# Swap by swap: a 69-residue minibinder against a DUF2521 family protein

The target is a DUF2521 family protein, and the binder is a three-helix minibinder.

Target sequence: MAEVLSFYQLKTKRDVTLEKKLLRTLSLQQVTAASEKFTKKLFPFADDPAGIMSDGCIDFAIEAFLAGGRYGESSKYGESFDDIKKRSFQEEAELIEELAGCLQSWGICSVWSGKCHVYIHLQRIFLSMWWQEGFRESEKRHKLRLH

Starting binder: ESFVSIFAKNMSIEEVESRIEYLESKLEYNEKKAKEGEDAELLKEVIEIIKEFIEEFEEALEEKKKEEQ

In silico complex, binder last:
């Protein structure tokens, strides 16, 4: 287990420079505000006094942003948008499933048991917006660098 | 600040229009699912939230158009 996680961490080290530069374009106050508003829309009756649910949404927003950023270079090198979407689709689906699992483990979905599949559409939109923002920022960075 | 306005601040007019088109396609998909009857009550809630996002992007779009004048 630990050795497998260390291997995946080494795999992501190659992207650390890109990720640091992309993260500098984010306002953590804006990500926090967006995540709090998103969780309030999804679960208006849920109480989140410790901020556990909104903090989790912030983490997933950042992950989606970085995921989109990894693909920003691909459009510059002529990869078709359809191929980029195919490669991203599975990664996005995994993030959506992880977010849904976390919401469920935090007890949020126990009130909504059997209904989380409907709210997954909103979770997909939330993560897709952050993915598109990361993709856009990465495209801009490559464009300026490759002048 | 609304959820949507956070994204719109750094977007061009064309990028905001593209996000509205994306949301309109998701609205259409969910409206079709609601007419098919499965989970219709919950889908009404989802549909209303998507409409709110669209309205917020449309407001941001109008503000950006004003700023270019």
């Amino acid at each position: 287990m630990a050795e497998v996680l260390s291997f995946y961490q080494l795999k992501t080290k190659r992207d650390v420079t890109l990720e640091k530069k992309l993260l500098r374009t984010l306002s953590l106050q804006q990500v926090t505000a967006a995540s709090e508003k998103f969780t309030k829309k999804l679960f208006p009756f849920a109480d989140d006094p410790a901020g556990i649910m909104s903090d989790g949404c912030i983490d997933f927003a950042i992950e989606a942003f970085l995921a989109g950023g990894r693909y920003g270079e691909s459009s510059k090198y002529g990869e078709s948008f359809d191929d980029i979407k195919k490669r991203s689709f599975q990664e996005e689906a995994e993030l959506i499933e992880e977010l849904a699992g976390c919401l469920q483990s935090w007890g949020i979905c126990s009130v909504w048991s059997g209904k989380c599949h409907v709210y997954i559409h909103l979770q997909r939109i939330f993560l897709s917006m952050w993915w598109q923002e990361g993709f856009r920022e990465s495209e801009k960075r490559h464009k300026l660098r490759l002048h | 600040e609304s959820f949507v306005s956070i994204f719109a601040k750094n977007m061009s007019i064309e990028e905001v229009e593209s996000r509205i088109e994306y949301l309109e396609s998701k609205l259409e998909y969910n409206e079709k699912k609601a007419k098919e009857g499965e989970d219709a009550e919950l889908l009404k809630e989802v549909i209303e939230i998507i409409k709110e996002f669209i309205e917020e992007f449309e407001e941001a779009l109008e503000e950006k158009k004003k700023e270019e004048q």

Nobody has measured binding here: the structures and the effects of every swap below are outputs of a structure prediction model.

## R19W with N30H

The first mutant carried two swaps in helix 2 of the binder. In the template, R19 hydrogen-bonded to target Q132, lay against it, and formed a salt bridge with target E133. N30 only grazed target H121.

Predicted binding verdict, R19W plus N30H in the binder: steady. The template stayed as it was.

W19 kept a hydrogen bond to Q132 and now covered I125, S128 and M129, while H30 rested against H121. Elsewhere, L23 lost its contact with M129 and D39 its hydrogen bond to H117. The likely reading is a trade: the tryptophan gained greasy contact but gave up the arginine's charge pairing with E133. The pair can't tell us what either swap did alone.

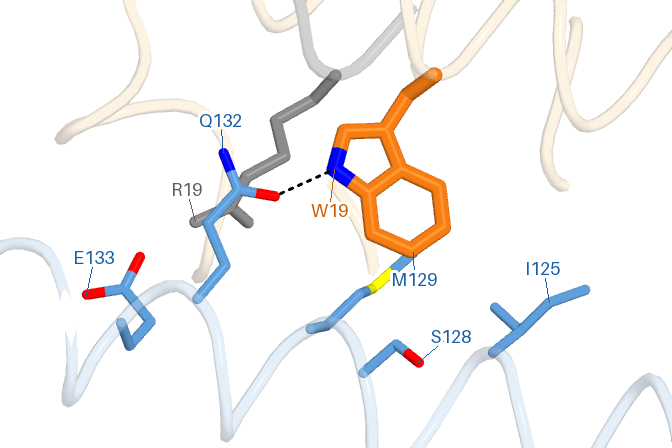
Close-up of R19W, with the old side chain in gray, the new one in orange and target residues I125, S128, M129, Q132 and E133 in blue. Each close-up shows one of several predicted models, with close polar atoms joined by dashes; the description keeps to bonds found in a majority of the models.

## F7W with E52D

Next came a swap in helix 1 and another in helix 3. F7 sat against target M129 and W130, and E52 made a salt bridge with target K41. F7W enlarged an aromatic side chain; E52D kept the negative charge on a shorter one.

Due to F7W and E52D together, the predicted interaction was undermined. The template was kept.

The model gave no trustworthy bound arrangement for this mutant, so there are no new contacts to read. Tryptophan may be too bulky for the spot F7 filled, and the shorter aspartate may reach K41 less well, but this pair can't separate the two.

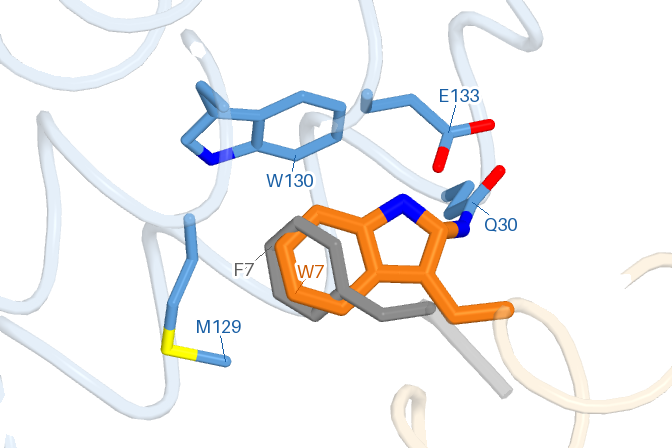
Close-up of F7W beside target residues Q30, M129, W130 and E133.

## L42Y with F57L

Both swaps were in helix 3. L42 lay against target K115 and V118, and F57, further along, touched target M129.

In terms of binding the target, L42Y plus F57L presumably made the binder better than the template. Both swaps were carried forward.

Y42 held on to K115 and V118 and added H117. L57 had no lasting contact with the target, yet M129 was not abandoned: V4 picked it up as F3 let it go. I6 also gained contact with K37. A plausible reason is the tyrosine's larger aromatic surface, though F57L came along with it and its share is unknown.

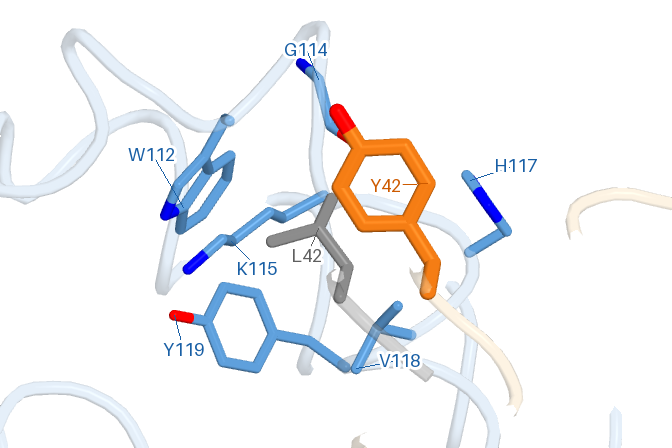
Close-up of L42Y with target residues W112, G114, K115, H117, V118 and Y119.

## I6Y

I6 sits in helix 1. In the new template it nestled among target Q30, A33, A34 and K37. This swap replaced a compact, greasy side chain with a long aromatic one ending in a hydroxyl.

I6Y appeared strongly detrimental to predicted binding. The template was unchanged.

No dependable bound arrangement came back, so the contacts can't show what went wrong. My inference is size: the two alanines suggest a close-fitting surface, with little room for a tyrosine.

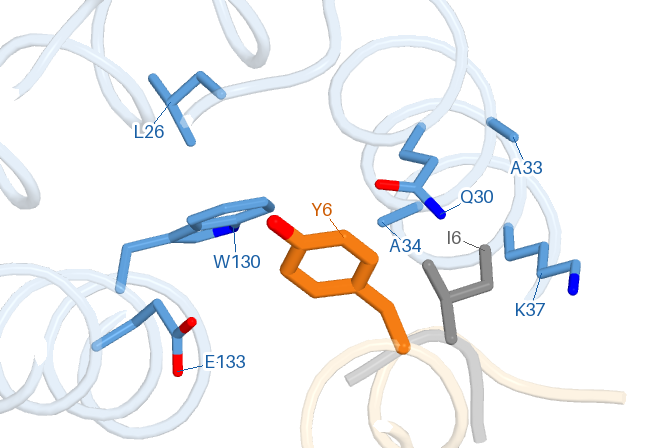
Close-up of I6Y with target residues L26, Q30, A33, A34, K37, W130 and E133.

## F7W alone

Here F7W was tried without E52D, on the template that now carried Y42 and L57. F7 was touching target M129, W130 and E133.

My guess, going by the model, is that F7W weakens binding by a wide margin. The template kept its phenylalanine.

Again the model offered no reliable placement. With E52 intact this time, the tryptophan alone was enough for a large predicted loss. Both residues are aromatic, so the extra bulk is the likeliest problem.

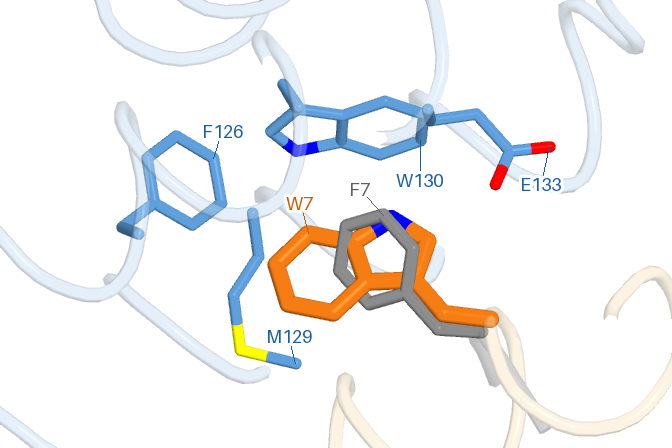
Close-up of F7W with target residues F126, M129, W130 and E133.

## I6F

Back at position 6, phenylalanine is close to tyrosine in shape but lacks the hydroxyl. The isoleucine it replaced was still held by target Q30, A33, A34 and K37.

Predicted binding verdict, I6F in the binder: much worsened. The template stood.

There was no credible bound arrangement to inspect. Since phenylalanine is fully greasy, polarity can't explain this result; the size and shape of the ring probably can.

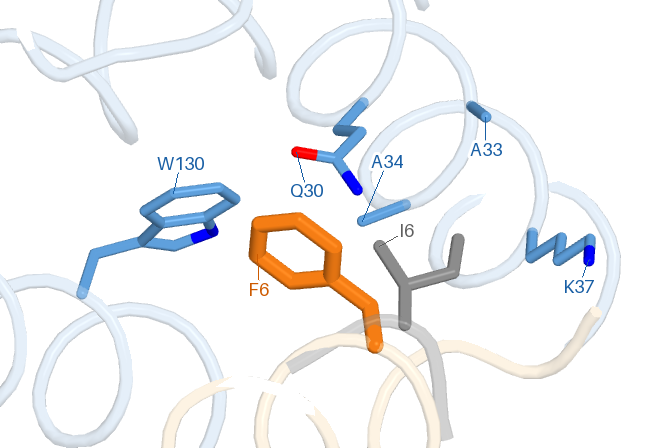
Close-up of I6F with target residues Q30, A33, A34, K37 and W130.

## I6H

Histidine has a smaller ring than phenylalanine, but a polar one. It went in against the same four target residues: Q30, A33, A34 and K37.

Due to I6H, the predicted interaction was severely undermined. I6 stayed in the template.

The model could not place this mutant with confidence either. A polar ring is probably a poor replacement for a greasy side chain against A33 and A34.

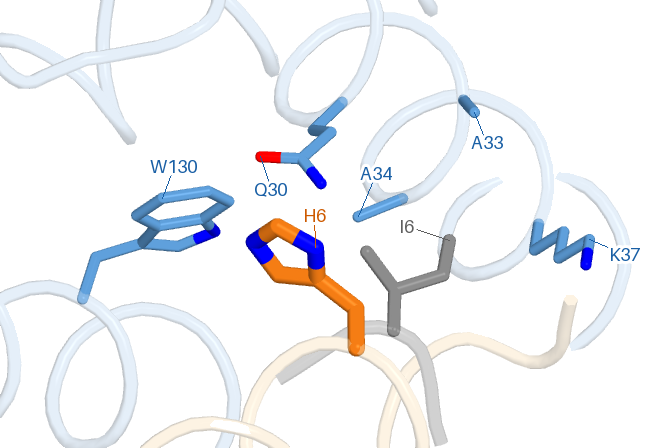
Close-up of I6H with target residues Q30, A33, A34, K37 and W130.

## I6P with S18G

This mutant paired a proline in helix 1 with a glycine in helix 2. I6 had its usual contacts with target Q30, A33, A34 and K37; S18 had no lasting contact with the target.

In terms of binding the target, I6P plus S18G presumably made the binder far inferior to the template. Neither swap was kept.

No trustworthy contacts were available. Proline disrupts helices and glycine loosens them, so damage to the binder's own fold is a reasonable suspicion, but the two effects can't be separated.

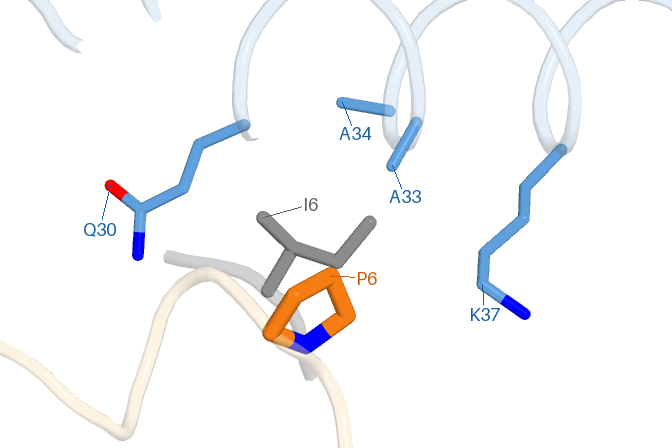
Close-up of I6P, laid onto the earlier design's pose, with target residues Q30, A33, A34 and K37.

## F3V

F3, near the start of helix 1, lay against target A34, F38 and F126. Valine is also greasy, but much smaller and without a ring.

F3V appeared badly detrimental to predicted binding. The template kept F3.

The mutant had no confidently placed interface. Valine probably left much of the space beside F38 and F126 unfilled.

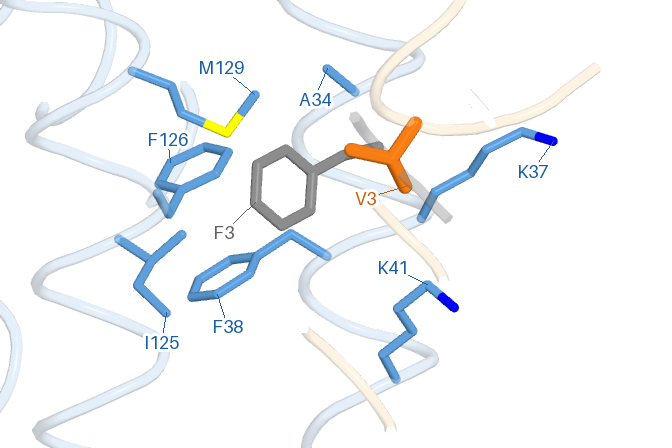
Close-up of F3V with target residues A34, K37, F38, K41, I125, F126 and M129.

## F53Q

F53, in helix 3, rested on target L122 and I125. Glutamine put a polar amide where an aromatic ring had been.

My guess, again from the model, is that F53Q weakens binding heavily. The template was retained.

No reliable bound arrangement was produced. L122 and I125 are both greasy, and a polar side chain would be expected to suit them poorly.

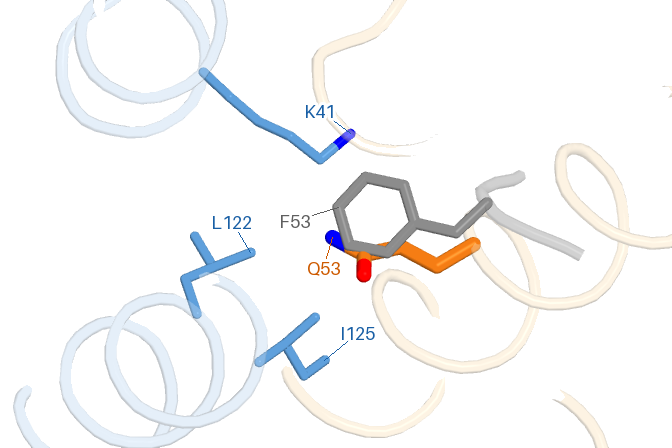
Close-up of F53Q with target residues K41, L122 and I125.

## R19W alone

R19W was now tried without N30H, on the template with Y42 and L57. R19 touched target M129 and Q132, hydrogen-bonded to Q132 and paired with E133, but it also sat near the like-charged target R136.

Predicted binding verdict, R19W in the binder: improved. W19 joined the template.

The tryptophan covered I125, S128 and M129 and kept a hydrogen bond to Q132. M11 gained contact with M129, while Y22 lost S128 and I50 lost I125. The broad aromatic surface over I125 and M129 probably outweighed the lost salt bridge. The earlier pairing with N30H was level, but it was built on a different template, so the histidine can't be blamed.

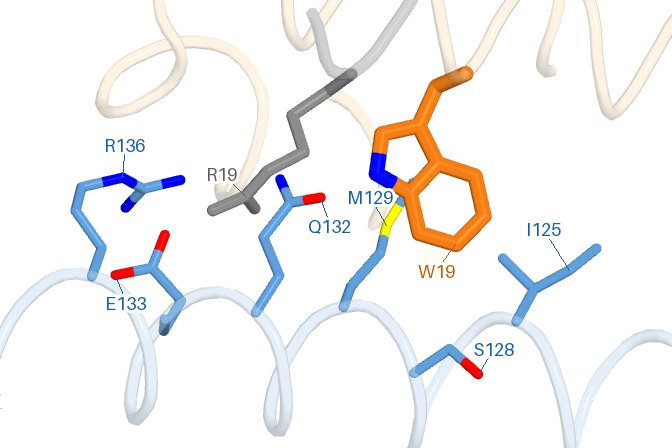
Close-up of R19W with target residues I125, S128, M129, Q132, E133 and R136.

## Y42E

Y42 was leaning on target V118. Glutamate replaced its ring with a negative charge.

Due to Y42E, the predicted interaction was essentially undisturbed. Y42 remained in the template.

E42 made only slight contact with G114 and V118. Nearby, E45 moved onto V118 and V46 onto H121, although E45 lost its hydrogen bond to Y119. Those neighbors may have made up for the missing ring, which suggests this edge of the interface is tolerant.

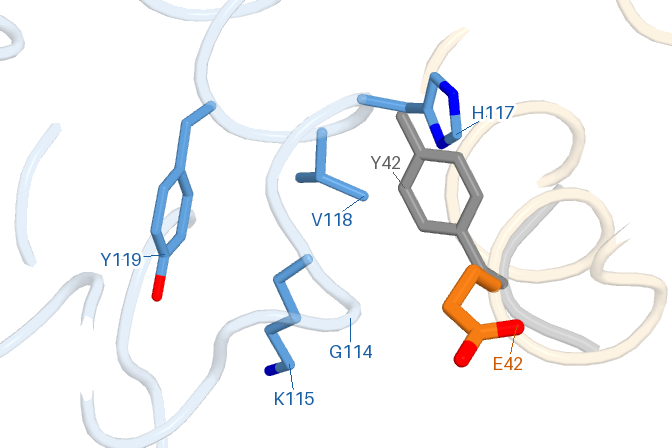
Close-up of Y42E with target residues G114, K115, H117, V118 and Y119.

## K32E

K32, in helix 2, had no lasting contact with the target. The swap reversed its charge.

In terms of binding the target, K32E presumably left the binder on par with the template. The lysine stayed.

E32 made no lasting contact either. A residue this far from the target would be expected to matter little.

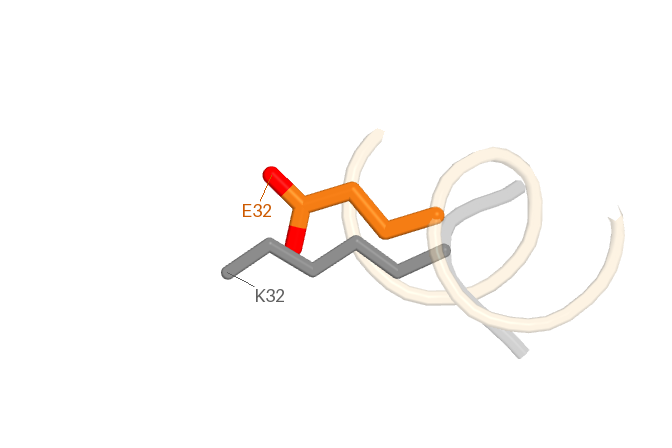
Close-up of K32E, with no target residue close enough to be drawn.

## F3I

F3 was now touching target A34, F38, I125 and F126. Isoleucine is bulkier than valine but still has no ring.

F3I appeared strongly detrimental to predicted binding. F3 stayed in the template.

As with F3V, the model found no dependable bound arrangement. Restoring some bulk did not rescue the position, so the aromatic ring itself is probably what matters beside F38 and F126.

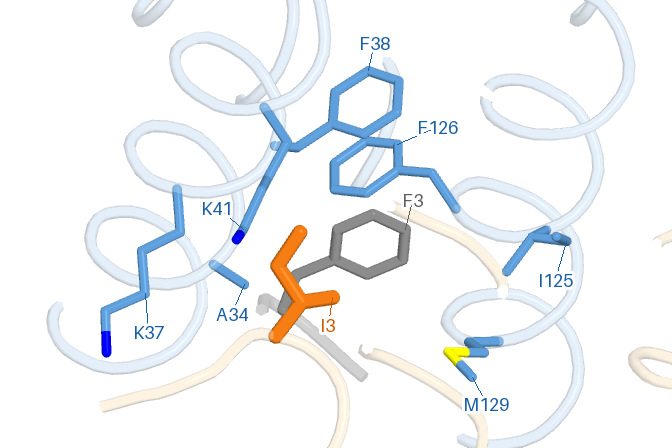
Close-up of F3I with target residues A34, K37, F38, K41, I125, F126 and M129.

## F7A

F7 touched target A34, M129, W130 and E133. Where F7W had added bulk, alanine removed nearly all of it.

My guess, on the model's evidence, is that F7A weakens binding greatly. The template held on to F7.

There were no confident contacts to compare. Alanine is probably too small to fill the space by M129 and W130. Taken with F7W, this points to a site that wants a side chain of about phenylalanine's size.

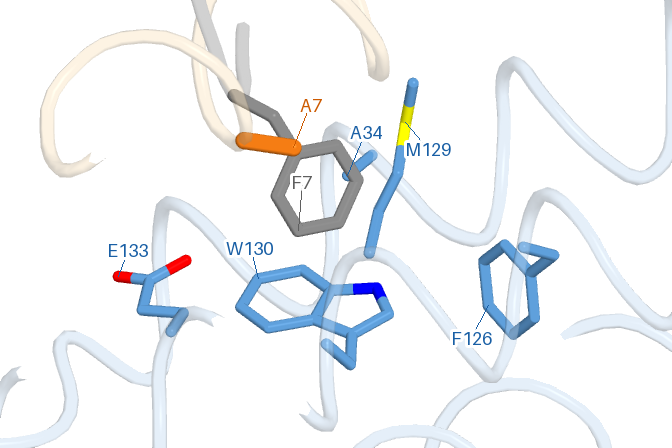
Close-up of F7A with target residues A34, F126, M129, W130 and E133.

## K26F

K26, in helix 2, had no lasting contact with the target in this template. Phenylalanine exchanged its charge for a greasy ring.

Predicted binding verdict, K26F in the binder: improved. F26 was carried forward.

The visible change was small: F26 just brushed H121. That hardly explains the gain. Aromatic surface near the histidine may help, but the contacts leave the cause open.

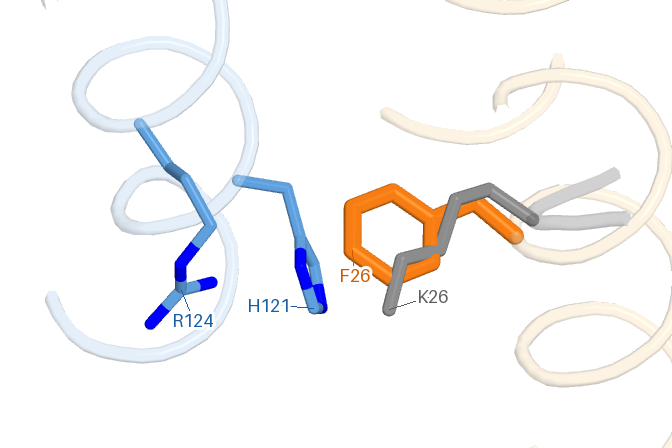
Close-up of K26F with target residues H121 and R124.

## I6L

Leucine has the same number of atoms as isoleucine, arranged differently. I6 was in contact with target A33, A34 and K37.

Due to I6L, the predicted interaction was left about as it was. The template kept isoleucine.

L6 touched the same three residues, although E15 lost its contacts with Q132, including a hydrogen bond. Similar size and greasiness probably explain why leucine was tolerated where the rings and proline were not.

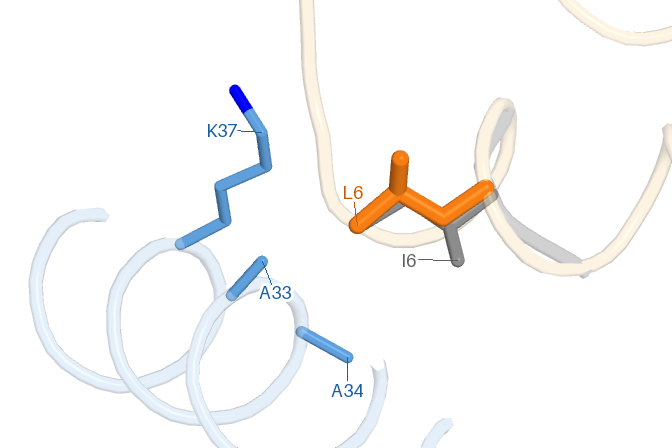
Close-up of I6L with target residues A33, A34 and K37.

## Y42F with E52F

Both swaps were in helix 3. Y42 touched target G114, K115 and V118, and E52 formed a salt bridge with target K41. Y42F removed only a hydroxyl; E52F replaced a charge with a ring.

In terms of binding the target, Y42F plus E52F presumably made the binder inferior to the template. Neither was adopted.

F42 kept K115 and V118 but lost G114. F52 lay against K41 without the charge pairing. F26 gained I125, while F7 lost A34 and E15 lost Q132. Losing the salt bridge is a likely contributor, but the pair doesn't isolate it.

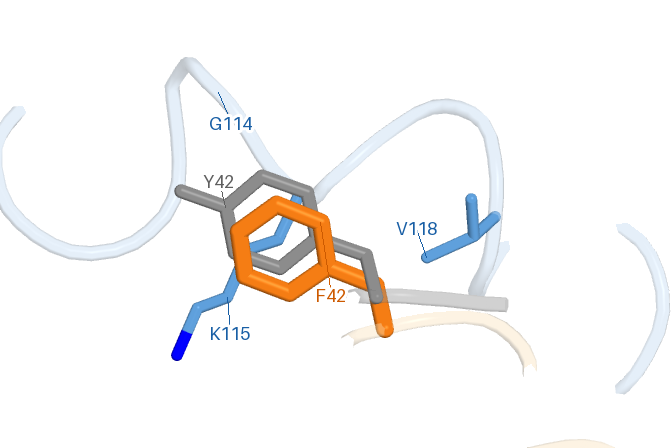
Close-up of Y42F with target residues G114, K115 and V118.

## The best design

The best design was the template left after K26F. It carries R19W, K26F, L42Y and F57L, and its predicted improvement over the starting binder is large.

Final binder: ESFVSIFAKNMSIEEVESWIEYLESFLEYNEKKAKEGEDAEYLKEVIEIIKEFIEELEEALEEKKKEEQ

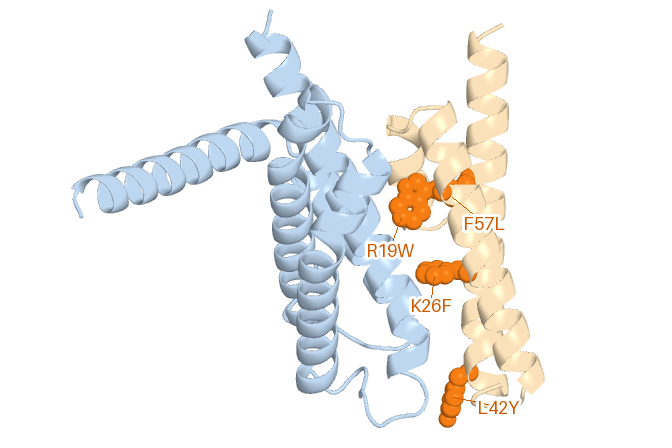
The whole final complex, with the target in pale blue, the binder in pale orange and the side chains that differ from the start as orange spheres.

## What this target wants from a binder

The predictions favor a greasy core built from helix 1, with support from helices 2 and 3. Position 3 calls for phenylalanine against target A34, F38, I125 and F126; valine and isoleucine both failed there. Position 7 also favors phenylalanine, beside M129 and W130, since tryptophan and alanine each cost a lot. Position 6 wants a compact aliphatic side chain against A33, A34 and K37. Isoleucine and leucine were level, while tyrosine, phenylalanine and histidine fared far worse, as did proline in its pairing with S18G.

In helix 3, F53 belongs against L122 and I125, and the one polar replacement tried was costly. In helix 2, tryptophan at position 19 is favored over I125, S128 and M129 with a hydrogen bond to Q132, though its benefit showed only in the later template. Phenylalanine at 26 is favored too, for reasons the contacts don't make clear.

The rim is more forgiving. Tyrosine at 42 came in with a gain shared with F57L, yet glutamate did about as well there, so its ring is not essential. Keeping E52 opposite K41 looks sensible, but both mutants that changed it carried a second swap, so its own weight is unproven. Position 32, away from the target, accepted a charge reversal.

In short, the predictions favor protecting the fit of F3, I6, F7 and F53 first, and avoiding polar groups or mismatched sizes there. Exploration looks safer at the edges.